# Shaping a minibinder against triosephosphate isomerase

The target is triosephosphate isomerase from Thermoplasmatales, an enzyme that interconverts the three-carbon sugar phosphates of glycolysis. The site spans several helices and their neighboring loops, where nonpolar side chains lie among charged ones.

Target sequence: MEPEIFINFKHYNNAVGTNSEKLLADFKSIKNQDSLYYCVAETDLYLQKSFPELHIYGQHVDSNGYGAFTGSVSMESLLDLGVKGSLLNHSEKRVDSSIIESIVKKSKELGFKIILCVENLDEAEKYSKLEPAYIAYEPPELIGGDISVSTARPEIIGQAAEICKGRTKLLVGAGVKTKEDVDTSMALGAAGVLIASGIIKNAKPINRLVSLMGNR

Starting binder: MSEELRRRIDEYLRSVEDGRERRQAEAALAEFYRRAEGVEDVFSLASIFFLVVLGFFKERKISLSLAVRILRVWWPGDEEAIDFYEGFLARQ

Folding the sequences together gives this model.
Amino acid sequence: MEPEIFINFKHYNNAVGTNSEKLLADFKSIKNQDSLYYCVAETDLYLQKSFPELHIYGQHVDSNGYGAFTGSVSMESLLDLGVKGSLLNHSEKRVDSSIIESIVKKSKELGFKIILCVENLDEAEKYSKLEPAYIAYEPPELIGGDISVSTARPEIIGQAAEICKGRTKLLVGAGVKTKEDVDTSMALGAAGVLIASGIIKNAKPINRLVSLMGNR
Amino acid sequence: MSEELRRRIDEYLRSVEDGRERRQAEAALAEFYRRAEGVEDVFSLASIFFLVVLGFFKERKISLSLAVRILRVWWPGDEEAIDFYEGFLARQ
């Protein structure tokens, strides 16, 4: 099974504005785009029109539709651009749970894919019941400089996958640095990974992405 | 790779009394060392360790009980993790 790889551009200088377009042009050269998703800054979402073969997604979406909502990003406006999904509730932009519920419900009605970010298994359990298209899980236990051998715990991925089973697809966002990390995540029941700086801040982002794909 | 993990591997291999099981465990751990060469990230090392044990088990090179005992080298005393892995492997 091919891993689904979501690349979070965040707001890095080399991944915003004209640099975002250059980076997407580089990634476009990858022949198989079916499992690749590019979560770009809000100012760059219009690039979906320029790259119709790429899955360009948002990094956040609001609950409102059209109307007097200055400063909003609506699902309707994203769908109009051909953007069919977005991250939500990333640790850098947390969203109140009642608003999350409203957004996920609306997304299912519109066929819009929400990738709902969580930080622990309690959140994964709570939000998997809403059945978003994805839950992106970043287990903090998988990150640390001086952690002992016993604290590196890939089974937490499997526990998250069991919580998500039959409800939503699991993405792993923390600690994924190598193809082996991707393979372990998939073997434990993840559908793929969510990665930011590990690809975007690499000296050669496309080579880094290809290495994680591990395709022939 | 930490000196603690290397010490645990050495101690485990010395403790295995059955010659066949020791050779099977040695083969799995040798493959781990080969794939872990140059890898410093602890999670990536754990990923390799898990994938090697899983691969050996699926290829019938080690039994379920031996696979679980090898995984205990990385996660000693963590019965929740070991219970998870035992159940996971049994479903493979």

Every structure and outcome here comes from computation, with nothing measured experimentally. Each variant mutates the template, meaning the best design so far. The binder has 92 residues, so all higher residue numbers belong to the target.

## The third and fifth helices

The first variant changes valine 42 to methionine and phenylalanine 84 to tryptophan. Val42, in the binder's third helix, touches the target's Ile147, while Phe84, in the fifth, lies against Glu155, Gly158, Gln159 and Leu188. The pair is predicted to be beneficial and becomes the template. Met42 extends to Ser148 and Val149, and Trp84 adds a hydrogen bond to Glu162. Greater reach at either position could explain the gain.

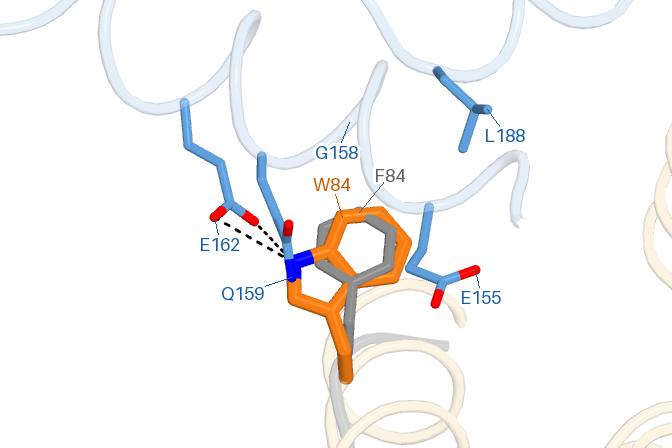
Phenylalanine 84 to tryptophan, with the old side chain gray, the new one orange, and target residues including Glu155, Glu162 and Leu188 blue. Here and below, any dashes link polar atoms that lie close in one sampled model; only those that persist from model to model count as bonds in the text.

Next come phenylalanine 50 to tryptophan and leucine 51 to serine, both in the third helix. Phe50 rests on Leu188, and Leu51 on Glu180, Asp183 and Thr184. The predicted loss is large, with no reliable placement of the binder. Tryptophan may crowd its spot, or serine may leave a gap.

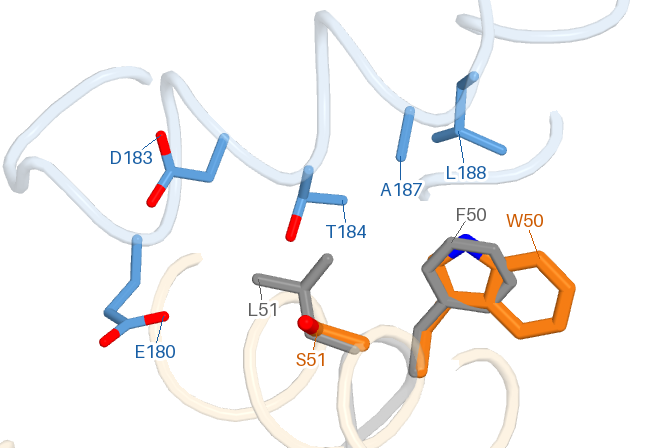
Leucine 51 to serine and phenylalanine 50 to tryptophan, with target Glu180, Thr184 and Leu188.

Serine 44 to alanine is paired with leucine 51 to lysine. Ser44 hydrogen bonds to Asp181, on the target helix that Leu51 covers. This is predicted to be strongly deleterious. The complex is uncertain, but alanine has no hydroxyl to make that bond, which may contribute.

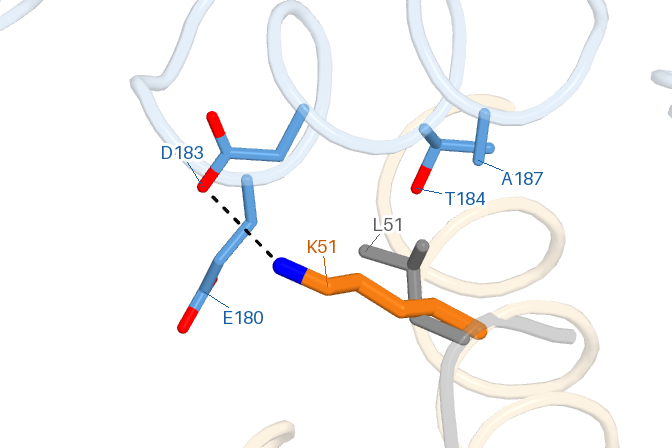
Leucine 51 to lysine, with target Glu180, Asp183 and Thr184.

In the fifth helix, tryptophan 84 to threonine and tyrosine 85 to histidine replace rings that hydrogen bond to Glu162 and Glu155, respectively. A large predicted loss follows, without a dependable structure. Smaller side chains probably cover less of that target helix.

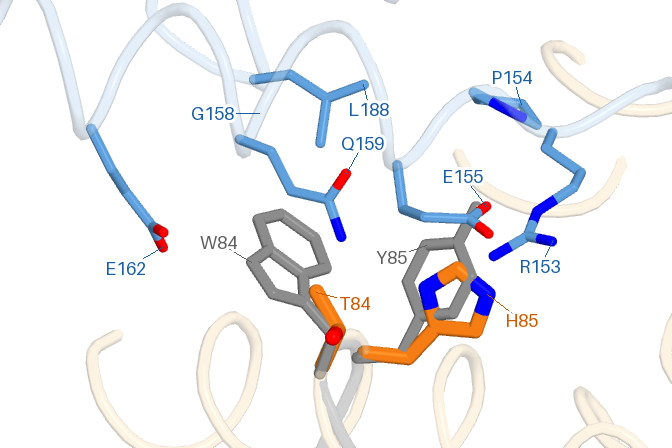
Tryptophan 84 to threonine and tyrosine 85 to histidine, overlaid on the template's pose with target Glu155, Glu162 and Leu188.

## Around the target's Leu142 and Asp181

Another variant combines phenylalanine 43 to glycine with leucine 51 to arginine. Phe43, early in the third helix, sits among the nonpolar Leu142, Ile147, Pro154 and Ile157, while Leu51 spans Glu180 to Thr184. The result is a steep predicted loss. Arg51 forms a salt bridge with Asp183, but Gly43 only grazes the target and Met42 leaves Ile147. The new charge pair apparently cannot repay the lost packing.

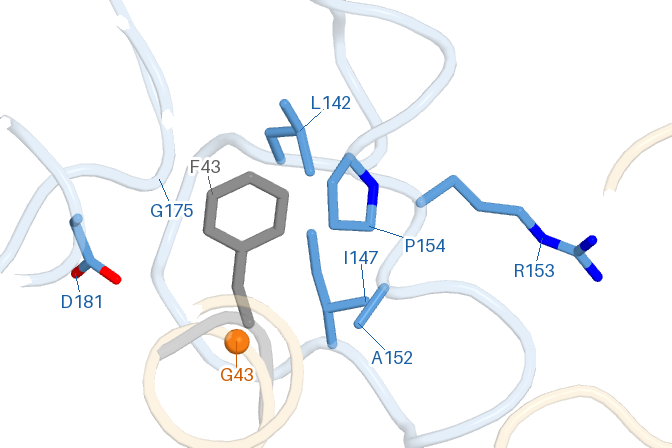
Phenylalanine 43 to glycine, with target Leu142, Ile147 and Pro154.

Serine 44 to glutamate and tryptophan 84 to phenylalanine alter the hydrogen bond partners of Asp181 and Glu162. Together they are predicted to be highly deleterious. Both bonds disappear, and Glu44 settles against Thr178 near Glu180, where like charges probably repel.

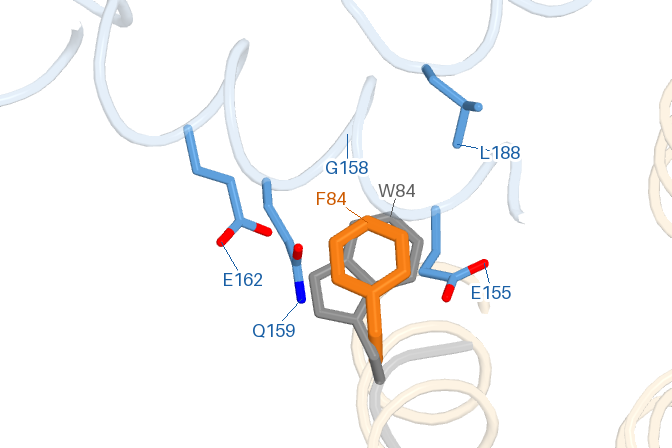
Tryptophan 84 to phenylalanine, with target Glu155, Glu162 and Leu188.

Leucine 51 to valine shortens the side chain over Glu180, Asp183 and Thr184. With it, tryptophan 74 to phenylalanine changes a fourth-helix ring that touches Val149 and bonds to its backbone. The predicted loss is large. Val51 contacts Thr184 and Ala187, Phe74 meets Val149 without the bond, and the binder's Ser47 loses its hydrogen bonds to Asp181 and Thr184. Despite a new salt bridge from Arg35 to Glu180, the third helix seems less well seated.

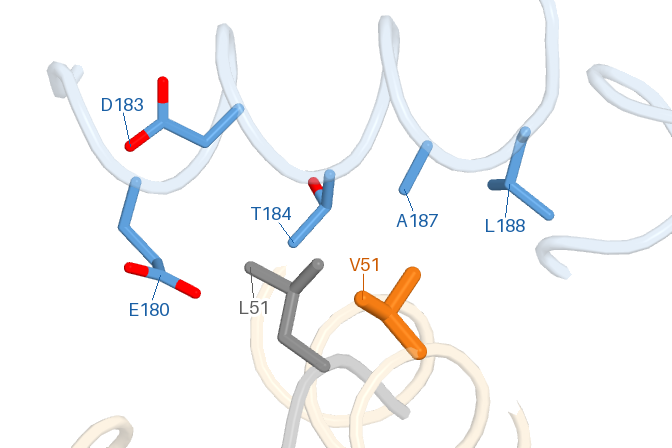
Leucine 51 to valine, with target Glu180, Thr184 and Ala187.

Serine 44 to lysine and tyrosine 85 to glutamate put charges in place of the hydroxyls bonded to Asp181 and Glu155. The variant is predicted to be strongly deleterious, and its docking is unclear. Lysine may be too long, and Glu85 may repel Glu155.

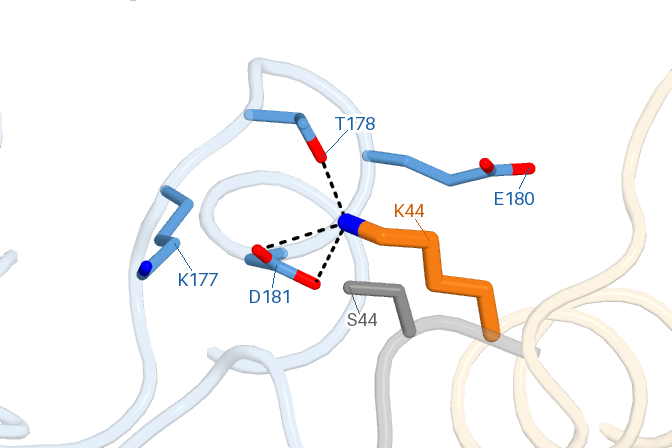
Serine 44 to lysine, with target Lys177, Glu180 and Asp181.

Serine 44 to lysine returns with phenylalanine 43 to isoleucine, changing both Asp181's partner and the ring between Leu142 and Pro154. This brings a heavy predicted loss. Ile43 keeps Leu142 and Ile147 but misses Pro154 and Ile157. Lys44 touches Thr178 instead of pairing with Asp181, and the binder's Asp41 loses its salt bridge to Lys177. Fit seems to matter more here than opposite charge.

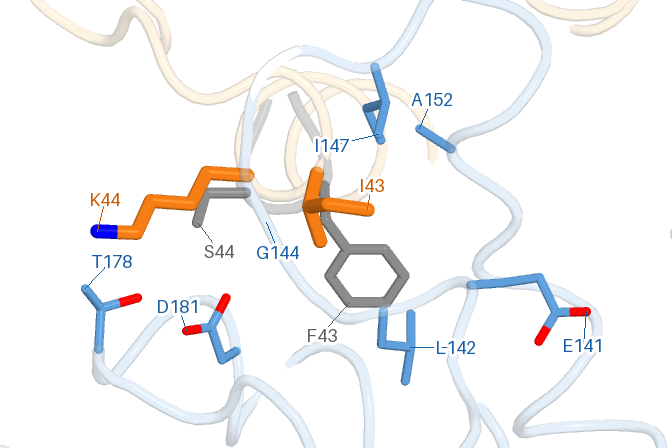
Phenylalanine 43 to isoleucine and serine 44 to lysine, with target Leu142, Ile147, Thr178 and Asp181.

Phenylalanine 43 to asparagine and leucine 51 to arginine put polar groups where the template packs against Leu142 and Thr184. The predicted loss is severe. No trustworthy arrangement emerges, though asparagine is plausibly a poor match for the ring's nonpolar surroundings.

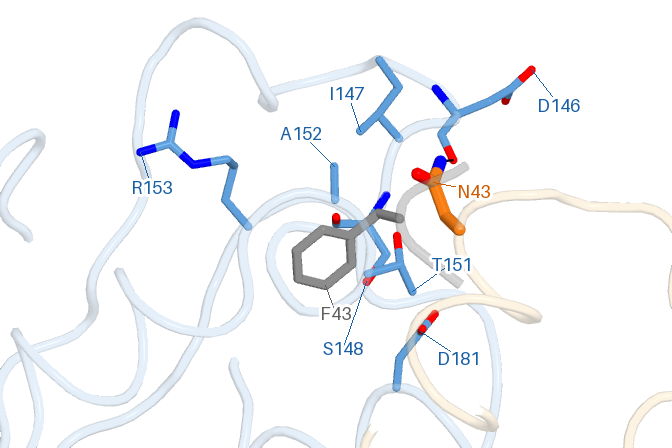
Phenylalanine 43 to asparagine, with target Ile147, Ala152 and Asp181.

## From the binder's loop to its helix faces

Aspartate 41 to proline changes the loop residue that pairs with Lys177, while tyrosine 85 to glutamate changes the ring bonded to Glu155. The combination is predicted to be deleterious. Pro41 still touches Lys177 without the salt bridge, and Glu85 trades hydrogen bonds for a like charge beside Glu155. These costs probably outweigh the contacts that Trp74 and Trp75 gain with Ala152.

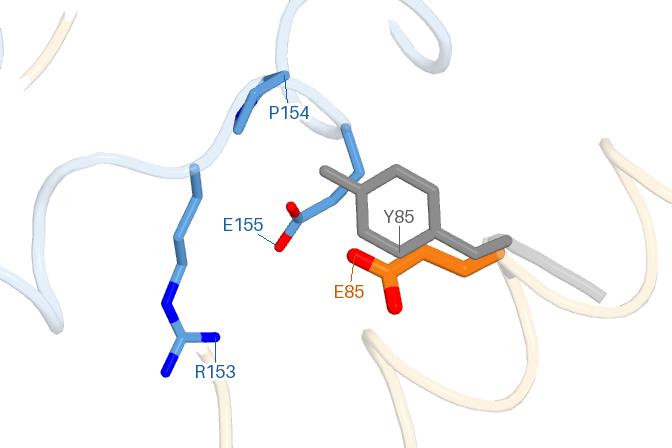
Tyrosine 85 to glutamate, with target Arg153, Pro154 and Glu155.

Phenylalanine 50 to histidine and phenylalanine 88 to leucine replace rings that meet Leu188 from the third and fifth helices. A large predicted loss results, leaving the binder's position unresolved. Leu188 may favor broad, nonpolar cover.

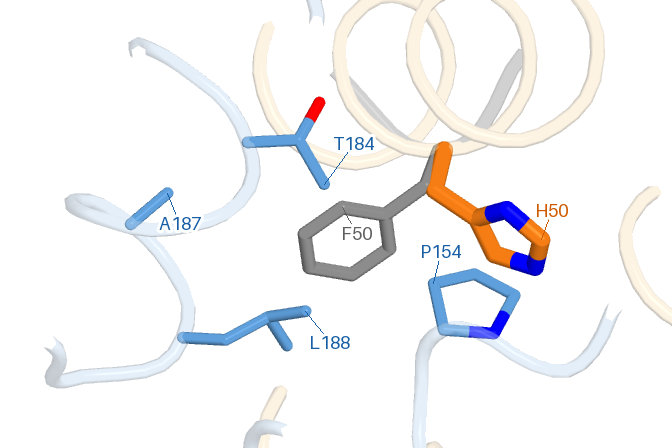
Phenylalanine 50 to histidine, with target Thr184, Ala187 and Leu188.

Phenylalanine 43 to tryptophan enlarges the ring by Leu142, and tryptophan 84 to asparagine shrinks the side chain over Gly158 and Leu188. This is predicted to be highly deleterious. With no reliable complex to inspect, crowding at 43 and lost packing at 84 both remain possible.

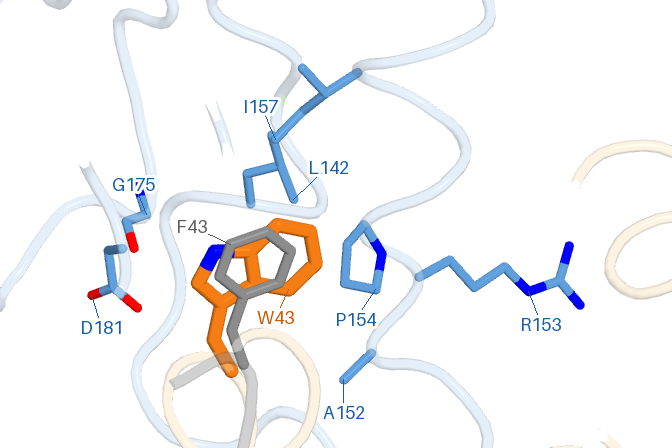
Phenylalanine 43 to tryptophan, with target Leu142, Pro154 and Ile157.

Arginine 35 to lysine accompanies leucine 51 to isoleucine. Arg35, in the second helix, only brushes Glu180, whereas Leu51 lies against Glu180, Asp183 and Thr184. The predicted loss is large. Lys35 makes no lasting contact, and Ile51 merely skims the target. Like valine, isoleucine branches close to the backbone, which may suit this helical position less well than leucine's shape.

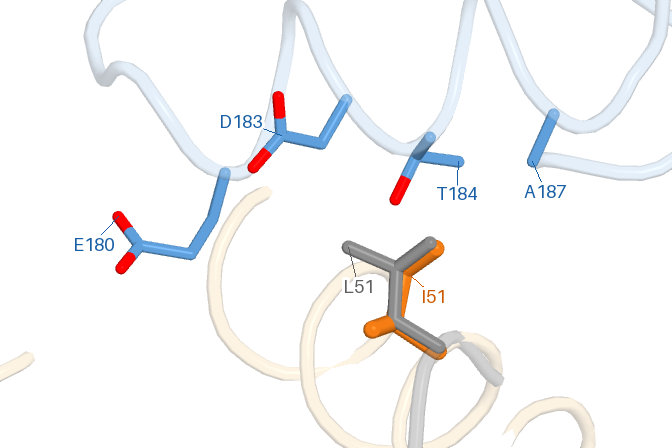
Leucine 51 to isoleucine, with target Asp183, Thr184 and Ala187.

## The rings facing Leu142, Val149 and Leu188

The template still carries only the Met42 and Trp84 mutations. Phenylalanine 43 to tyrosine now adds a hydroxyl to the ring among Leu142, Ile147, Pro154 and Ile157, and tryptophan 74 to phenylalanine replaces the ring bonded to Val149's backbone. The variant is a predicted gain, and both mutations carry forward. Tyr43 lies against Leu142, Gly175 and Asp181, Phe74 stays on Val149, and Ser47 gains packing against Glu180 and Asp181. A polar-tipped ring may suit this boundary between nonpolar and charged surface, although no hydrogen bond appears for Tyr43.

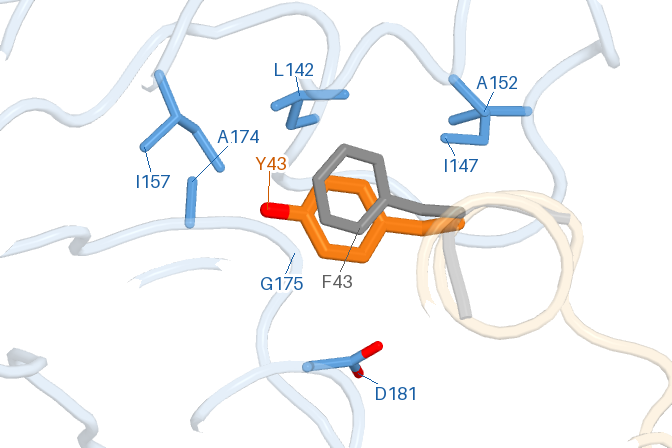
Phenylalanine 43 to tyrosine, with target Leu142, Gly175 and Asp181.

Tyrosine 33 to arginine changes a second-helix residue with no regular target contact, and phenylalanine 88 to tryptophan enlarges a ring on Leu188. This pair is predicted to be beneficial and joins the template. Trp88 reaches Ala187 as well, while Arg33 stays off the interface. Wider nonpolar cover is the likelier cause, though Arg33 could act through the binder's fold.

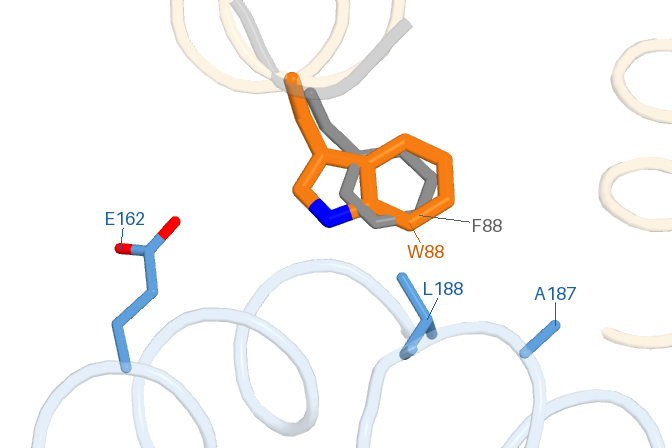
Phenylalanine 88 to tryptophan, with target Glu162, Ala187 and Leu188.

Tyrosine 43 to phenylalanine and phenylalanine 74 to tryptophan restore the starting rings. In this template, Tyr43 touches Leu142, Ile147, Gly175 and Asp181, and Phe74 touches Val149. The reversal is a predicted loss. Trp74 regains its backbone bond, but Phe43 leaves Gly175 and Asp181 for Ala152, Pro154 and Ile157. This supports Tyr43 and Phe74 as a pair without separating their effects.

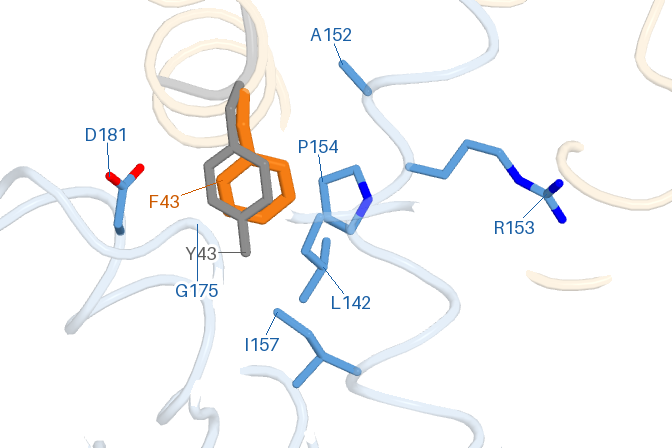
Tyrosine 43 to phenylalanine, with target Leu142, Pro154 and Asp181.

Tyrosine 43 to glutamate and phenylalanine 74 to tyrosine revisit the same contacts with Leu142 and Val149. They are predicted to be strongly deleterious. Glu43 forms a salt bridge with Lys177 but gives up the ring's packing, and Tyr74 has no consistent contact. Met42 also loses Val149, and Ala46 loses Ala152 and Pro154. Again, a salt bridge seems a poor exchange for nonpolar contact.

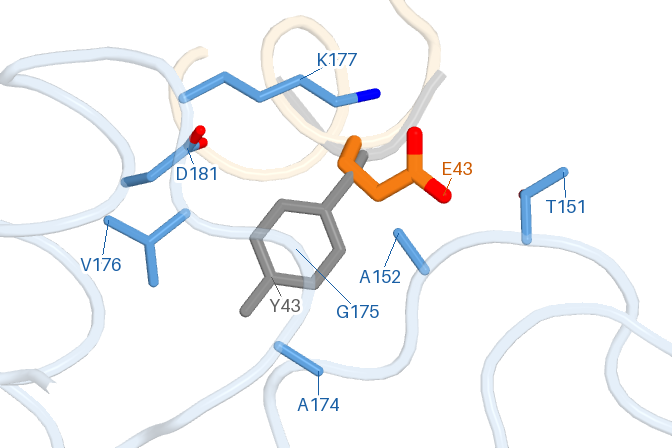
Tyrosine 43 to glutamate, with target Gly175, Lys177 and Asp181.

## The whole interface

The best design carries Arg33, Met42, Tyr43, Phe74, Trp84 and Trp88. It is a large predicted gain over the start, with a confidently modelled interface.

Final sequence: MSEELRRRIDEYLRSVEDGRERRQAEAALAEFRRRAEGVEDMYSLASIFFLVVLGFFKERKISLSLAVRILRVFWPGDEEAIDWYEGWLARQ

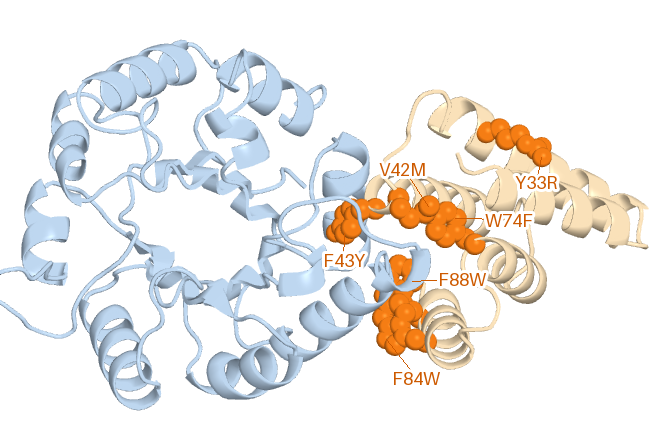
The final complex, with the target pale blue, the binder pale orange and side chains that differ from the start as orange spheres.

Because mutations come in pairs, preferences at single positions are inferences. In the binder's third helix, the predictions favor methionine at 42, a single aromatic ring at 43, phenylalanine at 50 and leucine at 51. Small serines at 44 and 47 hydrogen bond to the target's Asp181, and Asp41 in the preceding loop pairs with Lys177. Tyrosine at 43 with phenylalanine at 74 is the preferred combination.

In the fifth helix, they favor broad aromatic side chains: tryptophans at 84 and 88 around the target's Leu188, and tyrosine at 85 bonded to Glu155.

The predictions argue against acidic residues at 44 or 85, where the target is already negative, against shrinking the side chain at 84, and against replacing Leu51, even with a close relative. They also disfavor trading well-fitted packing at 43 or 51 for a salt bridge.